# A nanobody at a tryptophan and its neighboring strand

A tryptophan in a loop was the landmark of this site, which also took in a short strand and a nearby run of leucines. The target was a gamma-glutamylcyclotransferase AIG2-like domain-containing protein from Pseudomonadota, and the binder was a nanobody. Every structure and binding effect described here was predicted by computer, not measured.

Target sequence, possibly one domain of the protein: MNYFAYGSNMSLARLKNRVPSAQRLGIFYLEAHDLRFHKASKDGSAKCDAFYTGDDCRIYGCLFDIAEEEKALLDQYEGLGIGYAEKQVQLLNDKQESIPAFTYCALLVNELLLPYDWYLQHVLVGAKEAQLPESYICRLESINTWEDPLAERAQKERAIHRQPS

Starting nanobody: EVQLVESGGGVVQPGGSLRLSCAASGFTLSEYDMYWYRQAAGIERELIARILPDGAKNYVDSVKGRFTISRDNSENTMYLQMNSLRAEDTGLYYCAKGAKYRGYVTVDIWGQGTLVTVSS

Backbone model:
């Protein structure tokens, strides 16, 4: 199945820990949406949202192929029906090729949260790994973050990128 | 009438200190998530600090270790202690109260702002 990841799931190391079948297919973008860090998380921070604007904004991300039997695992990790909803989308690439995929969009919005620094690191690692446009990566690097009050959680999350493949 | 009133802004040299106050009326400040924002010229308002009812605090990296948010529940007042001020800290400082409606959280009430100018 075609899955569009635009947040921390763009990090292949992080995604495979949850969805072992995941394979990156390439860079795509979603028109009429803007990347927002305003989805409320149980950990007290903001996560990414594909916020519909209807204007000329776009979100870059990665298209993944995942095994159909693993979709329910991904849905569970994303908290489908609580924090996120599933959305069917049409993606474009730099060759103007269109492909259908599913993605997740926020159900719970808190504009007064910031992401934790380790969450933004997951997004940045994935964006750089996929070679998203440089100006888009620069925008991501400018996002303000808060320190996670649980130092052990932050250490664990950062360690994902140090693990041997 | 629900209000937030900031005070304590002024002109200070780089490396200096200021203490901002946010006096709340019409509600009990300690029962809500409370915030400091700042706005430099030509830029949108930036969230810089938060204090929760349980006293937990958060700061953005640009102010962490230099700014301290606090409150005095007996005075129904929130504070921002700003130390080691830099030119980039110049701007209009706002306190804000959050509110939740049907899975959406945003600013309910803004103060009018207090100006901080850091210049030699």
């Amino acid at each position: 199945m075609n899955y569009f990841a635009y947040g921390s799931n763009m990090s292949l190391a992080r995604l495979k820990n949850r969805v072992p079948s995941a394979q990156r297919l390439g860079i795509f973008y979603l028109e009429a949406h803007d990347l927002r860090f305003h989805k409320a998380s149980k950990d007290g921070s903001a996560k990414c949202d594909a916020f519909y604007t209807g204007d000329d904004c776009r979100i870059y991300g990665c298209l993944f192929d995942i095994a159909e039997e693993e979709k329910a695992l991904l849905d569970q990790y994303e908290g489908l029906g609580i924090g996120y909803a599933e959305k069917q989308v049409q993606l474009l690439n730099d060759k103007q090729e269109s492909i259908p995929a599913f993605t997740y969009c926020a159900l719970l919005v808190n504009e007064l949260l910031l992401p934790y620094d380790w969450y933004l690191q997951h997004v940045l690692v994935g964006a750089k790994e996929a070679q998203l446009p440089e100006s888009y990566i620069c925008r991501l690097e400018s996002i303000n973050t808060w320190e996670d009050p649980l130092a052990e959680r932050a250490q664990k999350e950062r360690a994902i990128h140090r693990q041997p493949s | 009438e629900v209000q937030l009133v900031e005070s304590g802004g002024g002109v200070v040299q780089p490396g200096g200190s200021l203490r901002l106050s946010c006096a709340a009326s019409g509600f009990t400040l300690s029962e809500y998530d409370m915030y400091w924002y700042r706005q430099a010229a030509g830029i949108e308002r930036e969230l810089i600090a938060r204090i929760l009812p349980d006293g937990a605090k958060n700061y953005v990296d640009s102010v962490k270790g230099r700014f301290t948010i606090s409150r005095d529940n007996s005075e129904n007042t929130m504070y921002l202690q700003m130390n080691s001020l830099r030119a980039e800290d110049t701007g209009l400082y706002y306190c804000a109260k959050g509110a939740k409606y049907r899975g959406y959280v945003t600013v309910d009430i803004w103060g009018q702002g207090t100006l901080v100018t850091v210049s030699s």

A script chose the mutations and applied each to the best design so far. Residues are numbered sequentially along each chain, not by an antibody scheme.

At the start, the nanobody's CDR3 loop ran alongside target V109 to L112, and its CDR1 residue Y35 also touched L112. Binder L47, R50 and N58 gathered around the tryptophan, target W146.

## CDR3 along the target strand

The first mutation, V105→W in CDR3, made predicted binding far weaker. The valine had formed backbone hydrogen bonds with target V109 and E111 while resting against N110 and L112. With tryptophan, the nanobody had no reliable placement. Valine suits an extended backbone, and a bulky double ring may have been hard to fit between closely paired chains.

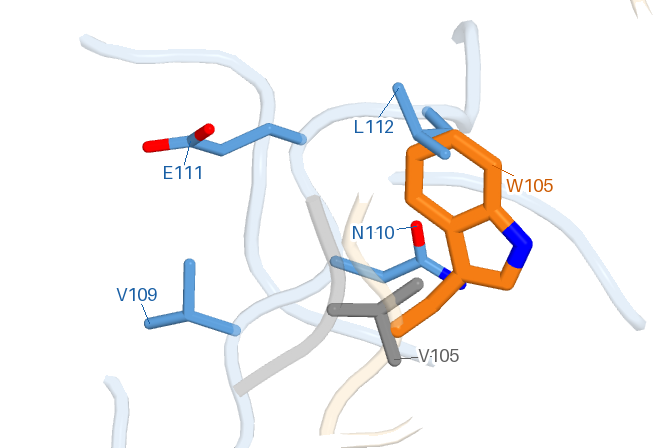
V105→W on the earlier design's pose, with the old side chain gray, the new one orange and target V109, N110, E111 and L112 blue. The close-ups each come from a single predicted structure, whose polar contacts are dashed; the text goes by what most predictions agree on, which may be fewer bonds.

Next door, Y104→N sharply decreased predicted affinity. The tyrosine had lain against target V109 and E111 and hydrogen-bonded to the latter, but the asparagine design gave no convincing complex. Asparagine can also donate a hydrogen bond, so the loss may reflect its shorter reach and smaller packing surface.

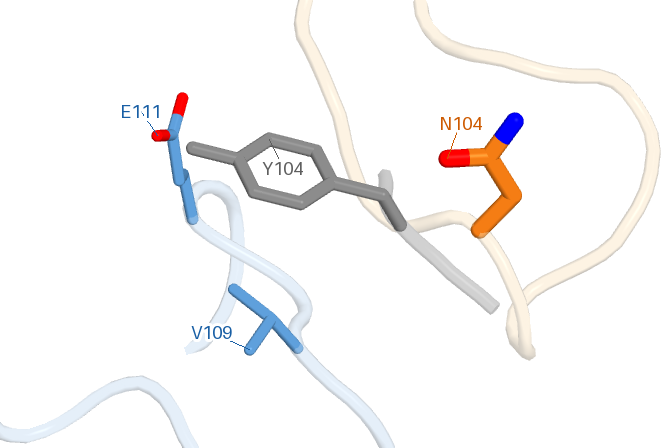
Y104→N beside target V109 and E111, with the variant overlaid on the earlier pose.

Y104→M was predicted to diminish binding. The nanobody shifted, and methionine met target A40, S41, I82, G83 and L108 instead of the tyrosine's partners. New contacts formed elsewhere, but binder Y35 moved from target L112 to L113, and binder E46 and V60 let go of target N144. Lacking a hydrogen bond donor for E111, methionine perhaps could not hold the original arrangement.

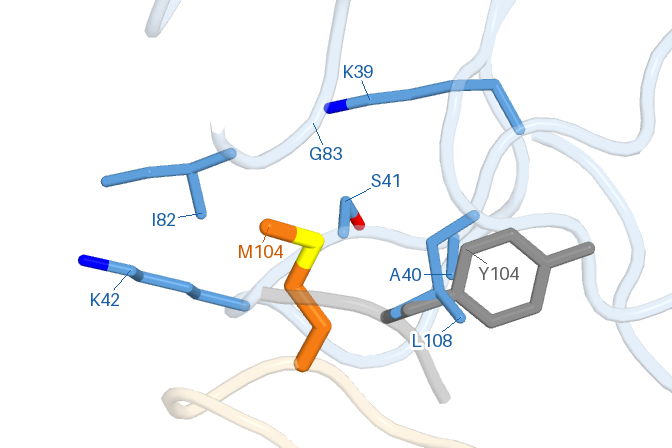
Y104→M among target A40, S41, I82, G83 and L108, with the old binder overlaid on the new pose.

## CDR1 and CDR2 at L112 and W146

In CDR2, N58→V left predicted binding much weaker. The asparagine had sat against target W146, and with valine no dependable binding mode emerged. A hydrophobic side chain might seem a natural partner for tryptophan, but the small, flat amide may have fitted better than a branched hydrocarbon.

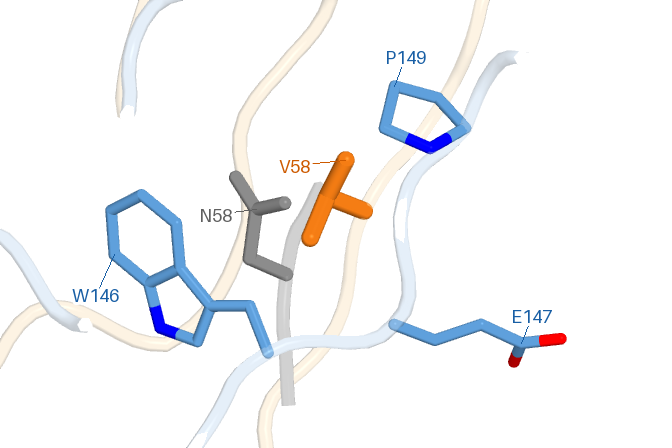
N58→V near target W146, E147 and P149.

The CDR1 mutation Y35→R brought a large decrease in predicted affinity. Tyrosine had leaned on target L112, whereas the arginine design could not be placed with confidence. Leucine offers nothing to offset a positive charge, which was a likely source of the penalty.

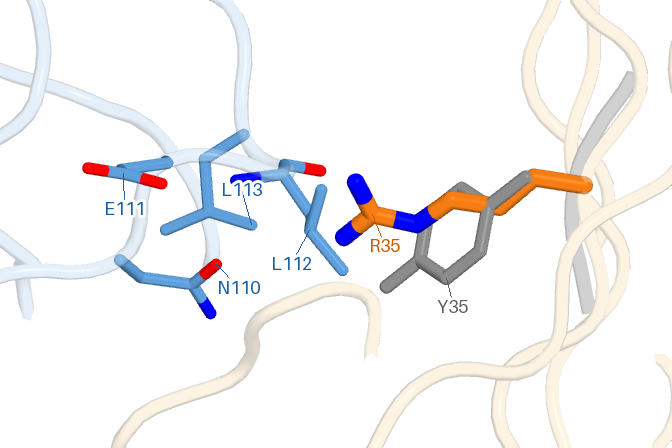
Y35→R on the earlier pose, with target N110, E111, L112 and L113.

Back in CDR2, R50→W was predicted to diminish binding greatly. Arginine had packed against target W146, and the replacement left the complex uncertain. Arginine's flat, charged tip can interact favorably with aromatic rings, and a second tryptophan may have been too rigid to take its place.

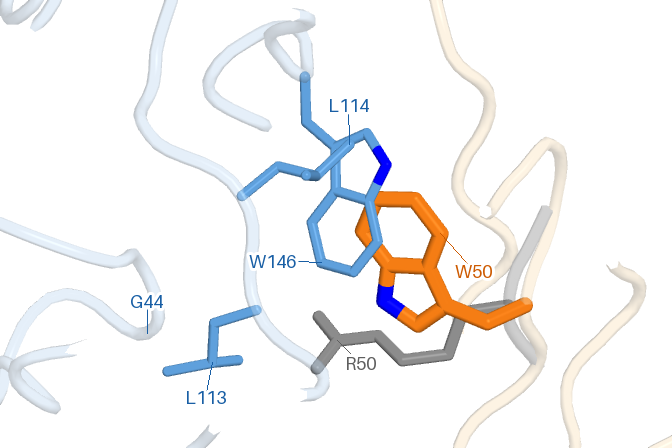
R50→W on the earlier pose, with target G44, L113, L114 and W146.

With Y35→Q, predicted binding was far weaker. No trustworthy pose showed what became of the contact with target L112. Glutamine is neutral, so charge alone could not explain both results at this position, and a polar side chain facing leucine was the more plausible common cause.

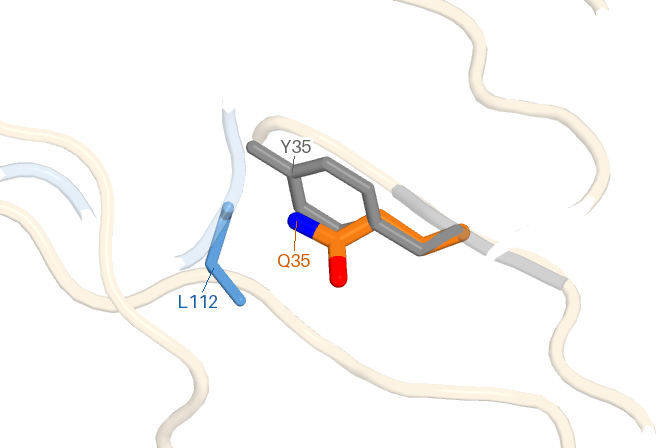
Y35→Q facing target L112, overlaid on the earlier pose.

## Beside E111 and at the edge of CDR2

Y104→R in CDR3 decreased predicted affinity. Arginine kept the contact with target V109 and replaced the hydrogen bond to E111 with a salt bridge. However, the packing against E111 disappeared, as did the backbone hydrogen bond from binder G103 to target V109. The charge pair apparently did not make up for these changes, and the starting nanobody remained the best design so far.

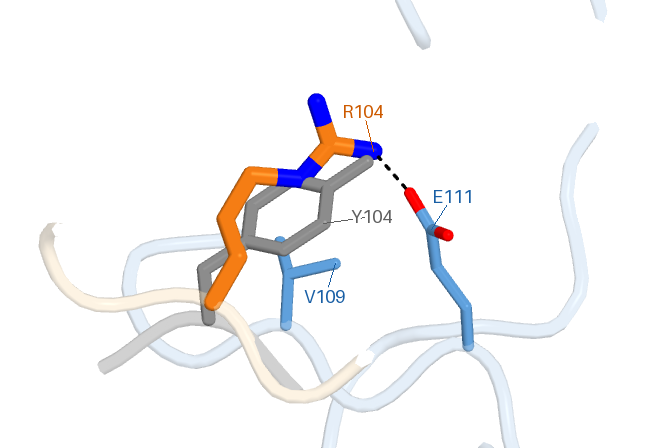
Y104→R with target V109 and E111.

Y59→I in CDR2 was predicted to boost binding, and this became the best design so far. Tyrosine had only grazed target T145, W146 and E147, and isoleucine merely brushed W146 and E147, so direct contacts did not explain the gain. Elsewhere, binder L47 picked up target L112 and binder V60 picked up L114, although binder D61 came close to the similarly charged target D117. The mutation may have helped the neighboring framework settle against the leucines.

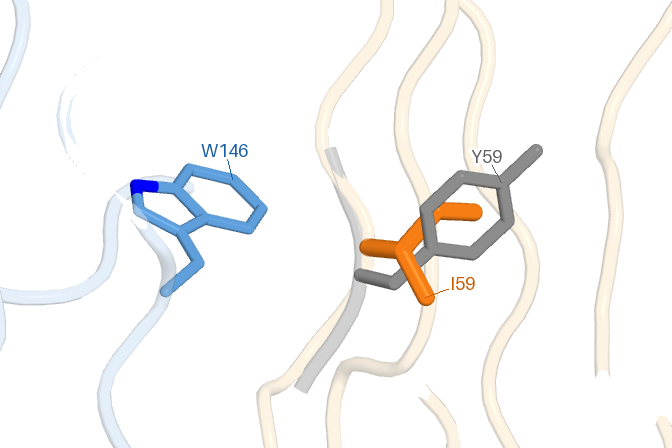
Y59→I near target W146.

## From L112 across to W146

Added to that design, Y35→I increased predicted affinity, and the best design so far now carried Y35→I + Y59→I. Isoleucine touched target L112 just as tyrosine had, while binder V107 lost most of its contact with that leucine. With no new contact to credit, a reasonable inference is that a wholly nonpolar side chain suited this spot better.

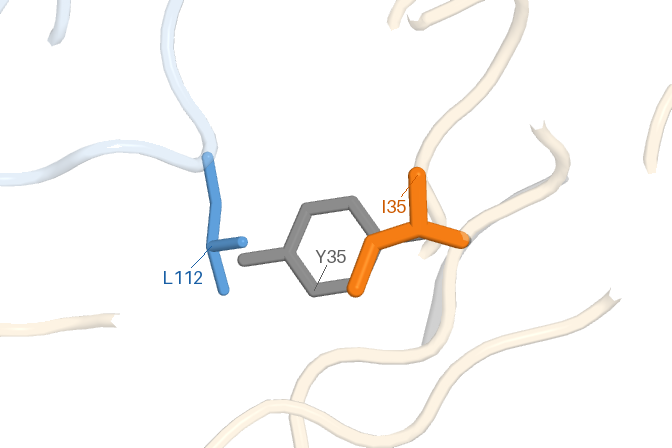
Y35→I facing target L112.

In CDR3, T106→S made predicted binding weaker. Threonine had hydrogen-bonded to target E111, but serine made no lasting contact despite keeping the hydroxyl. The backbone bond between binder G103 and target V109 also went. Threonine's extra methyl group may have oriented the hydroxyl and steadied the loop.

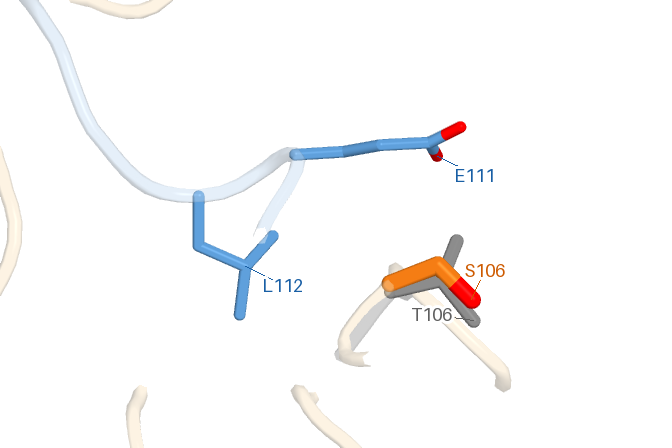
T106→S beside target E111 and L112.

After N58→L, predicted affinity decreased steeply. The asparagine's contact with target W146 gave way to a poorly defined complex. Leucine is close to asparagine in size, which suggests that the amide's polarity or flatness mattered here.

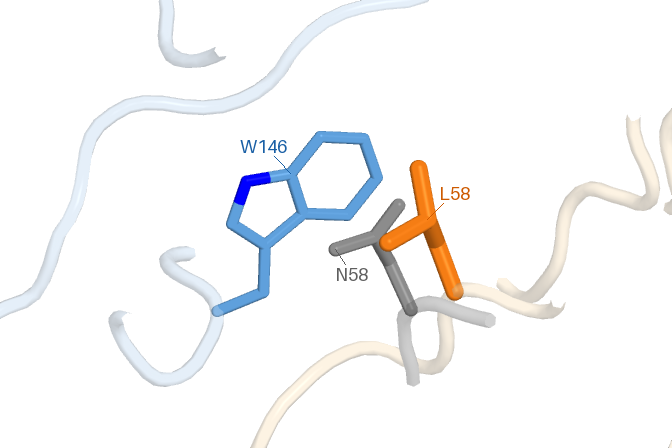
N58→L next to target W146.

## The leucine loop

V107→F in CDR3 left predicted binding about the same and was not kept. Where valine had only skimmed target L112, phenylalanine reached N110, L112 and L113. The nanobody shifted, bringing its Y37 and R45 onto target L112 and its L47 onto L113. In exchange, binder E46 and V60 lost target N144, and V60 also lost L114. Gains on one side seemed to cancel losses on the other.

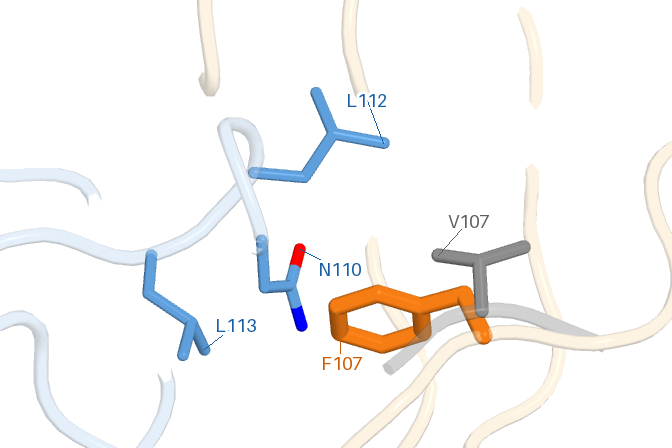
V107→F with target N110, L112 and L113, the old binder overlaid on the new pose.

I35→F in CDR1 made little difference to predicted affinity, so isoleucine stayed. The ring extended the contact from target L112 to L113, and in the shifted pose binder R45 formed a salt bridge with target E111. Binder Y37 and L47 again gained leucine contacts while E46 and V60 gave up theirs. The tie fitted a preference for nonpolar side chains at position 35.

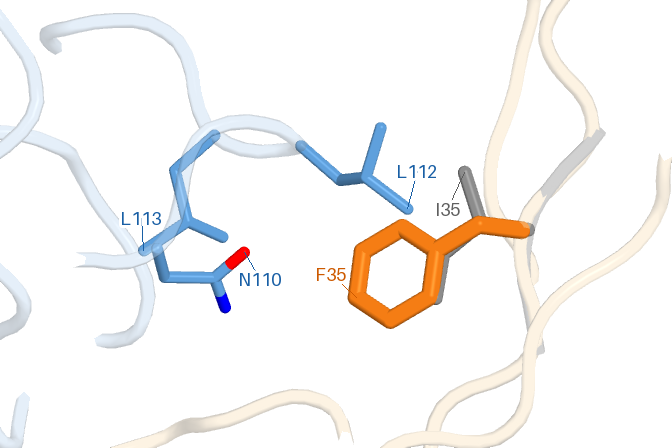
I35→F with target N110, L112 and L113, the old binder overlaid on the new pose.

## The tryptophan and the paired backbones

N58→Y was predicted to diminish binding severely. Asparagine had rested on target W146, but the tyrosine design found no credible pose. Aromatic rings can stack, yet there may have been no room for one here.

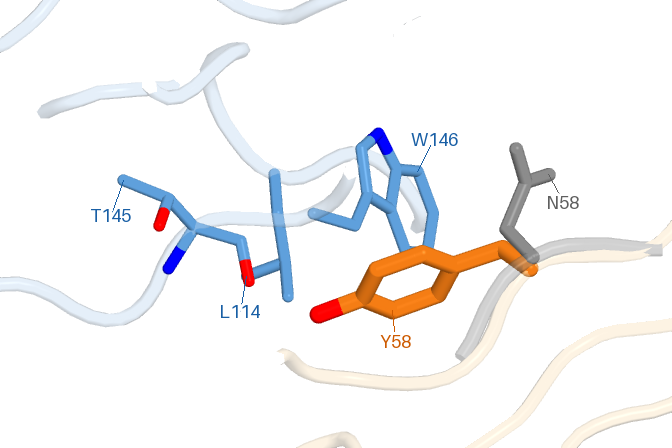
N58→Y on the earlier pose, with target L114, T145 and W146.

With Y104→K, predicted affinity was essentially unchanged, and tyrosine was retained. Lysine preserved the packing against target V109 and E111 and made a salt bridge in place of the hydrogen bond, though binder G103 lost its backbone bond to V109. Keeping the E111 packing may have set lysine apart from arginine, but the two were tested in different backgrounds.

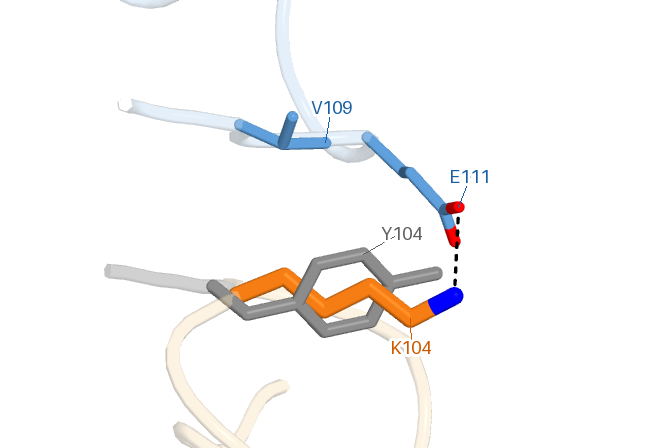
Y104→K with target V109 and E111.

V105→E held predicted binding roughly level and was not carried forward. Glutamate kept the backbone bonds to target V109 and E111 and the packing against N110, trading the L112 contact for a hydrogen bond to N110. This position seemed to accept quite different chemistry as long as the backbones stayed paired.

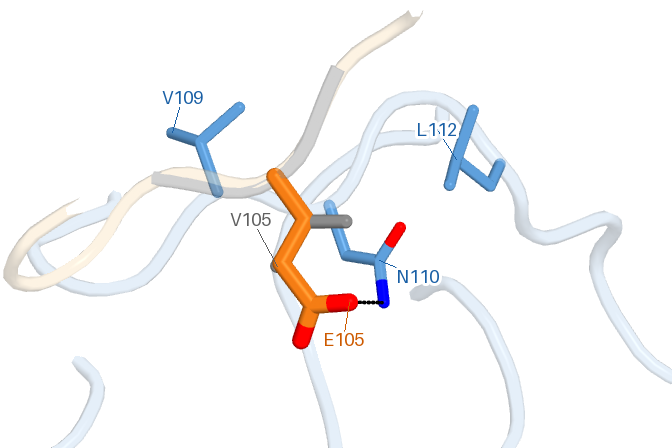
V105→E alongside target V109, N110 and L112.

R50→V made predicted binding far weaker. Arginine's contact with target W146 was replaced by an unreliable pose. Valine was probably too short to reach the ring and, like tryptophan, lacked arginine's charge and flexibility.

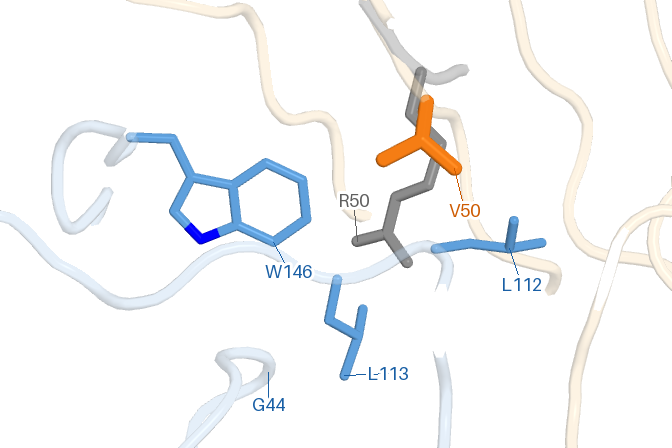
R50→V with target G44, L112, L113 and W146.

## What this target wants from a binder

The best design overall carried Y35→I + Y59→I. Its predicted binding was far stronger than the starting nanobody's, and its interface was modelled with confidence.

Final nanobody: EVQLVESGGGVVQPGGSLRLSCAASGFTLSEYDMIWYRQAAGIERELIARILPDGAKNIVDSVKGRFTISRDNSENTMYLQMNSLRAEDTGLYYCAKGAKYRGYVTVDIWGQGTLVTVSS

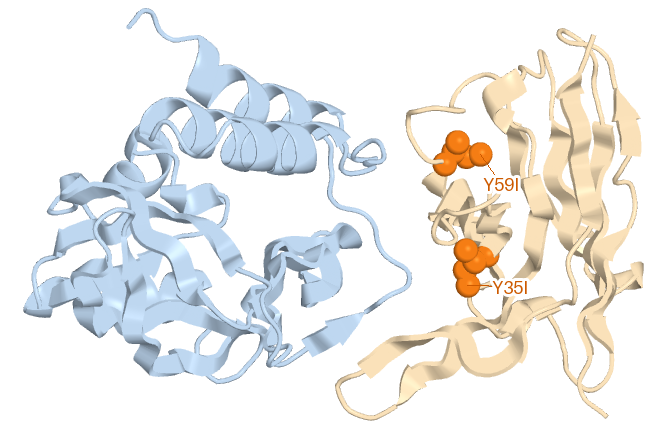
The whole final complex, with the target pale blue, the binder pale orange and the side chains of Y35→I + Y59→I as orange spheres.

Around target W146, the predictions favored arginine at binder position 50 and asparagine at 58, and strongly disfavored every aliphatic or aromatic replacement tried. Facing target L112, they favored a nonpolar residue at 35, isoleucine or phenylalanine, over charged or polar ones. Isoleucine was preferred to tyrosine at 59, perhaps through the packing of binder L47 and V60. The framework also supplied untested polar contacts, from binder E46, D61 and K64 to target N144, T145 and E147, respectively.

Along target V109 to E111, the predictions favored a CDR3 paired backbone to backbone, with valine or glutamate at 105 rather than bulky tryptophan. Position 104 did best with tyrosine or lysine, which both packed against E111 and bonded to it, and 106 did better with threonine than serine. Phenylalanine at 35 or 107 shifted the nanobody without a predicted gain, so added contact with the leucines should be weighed against what it costs near target N144.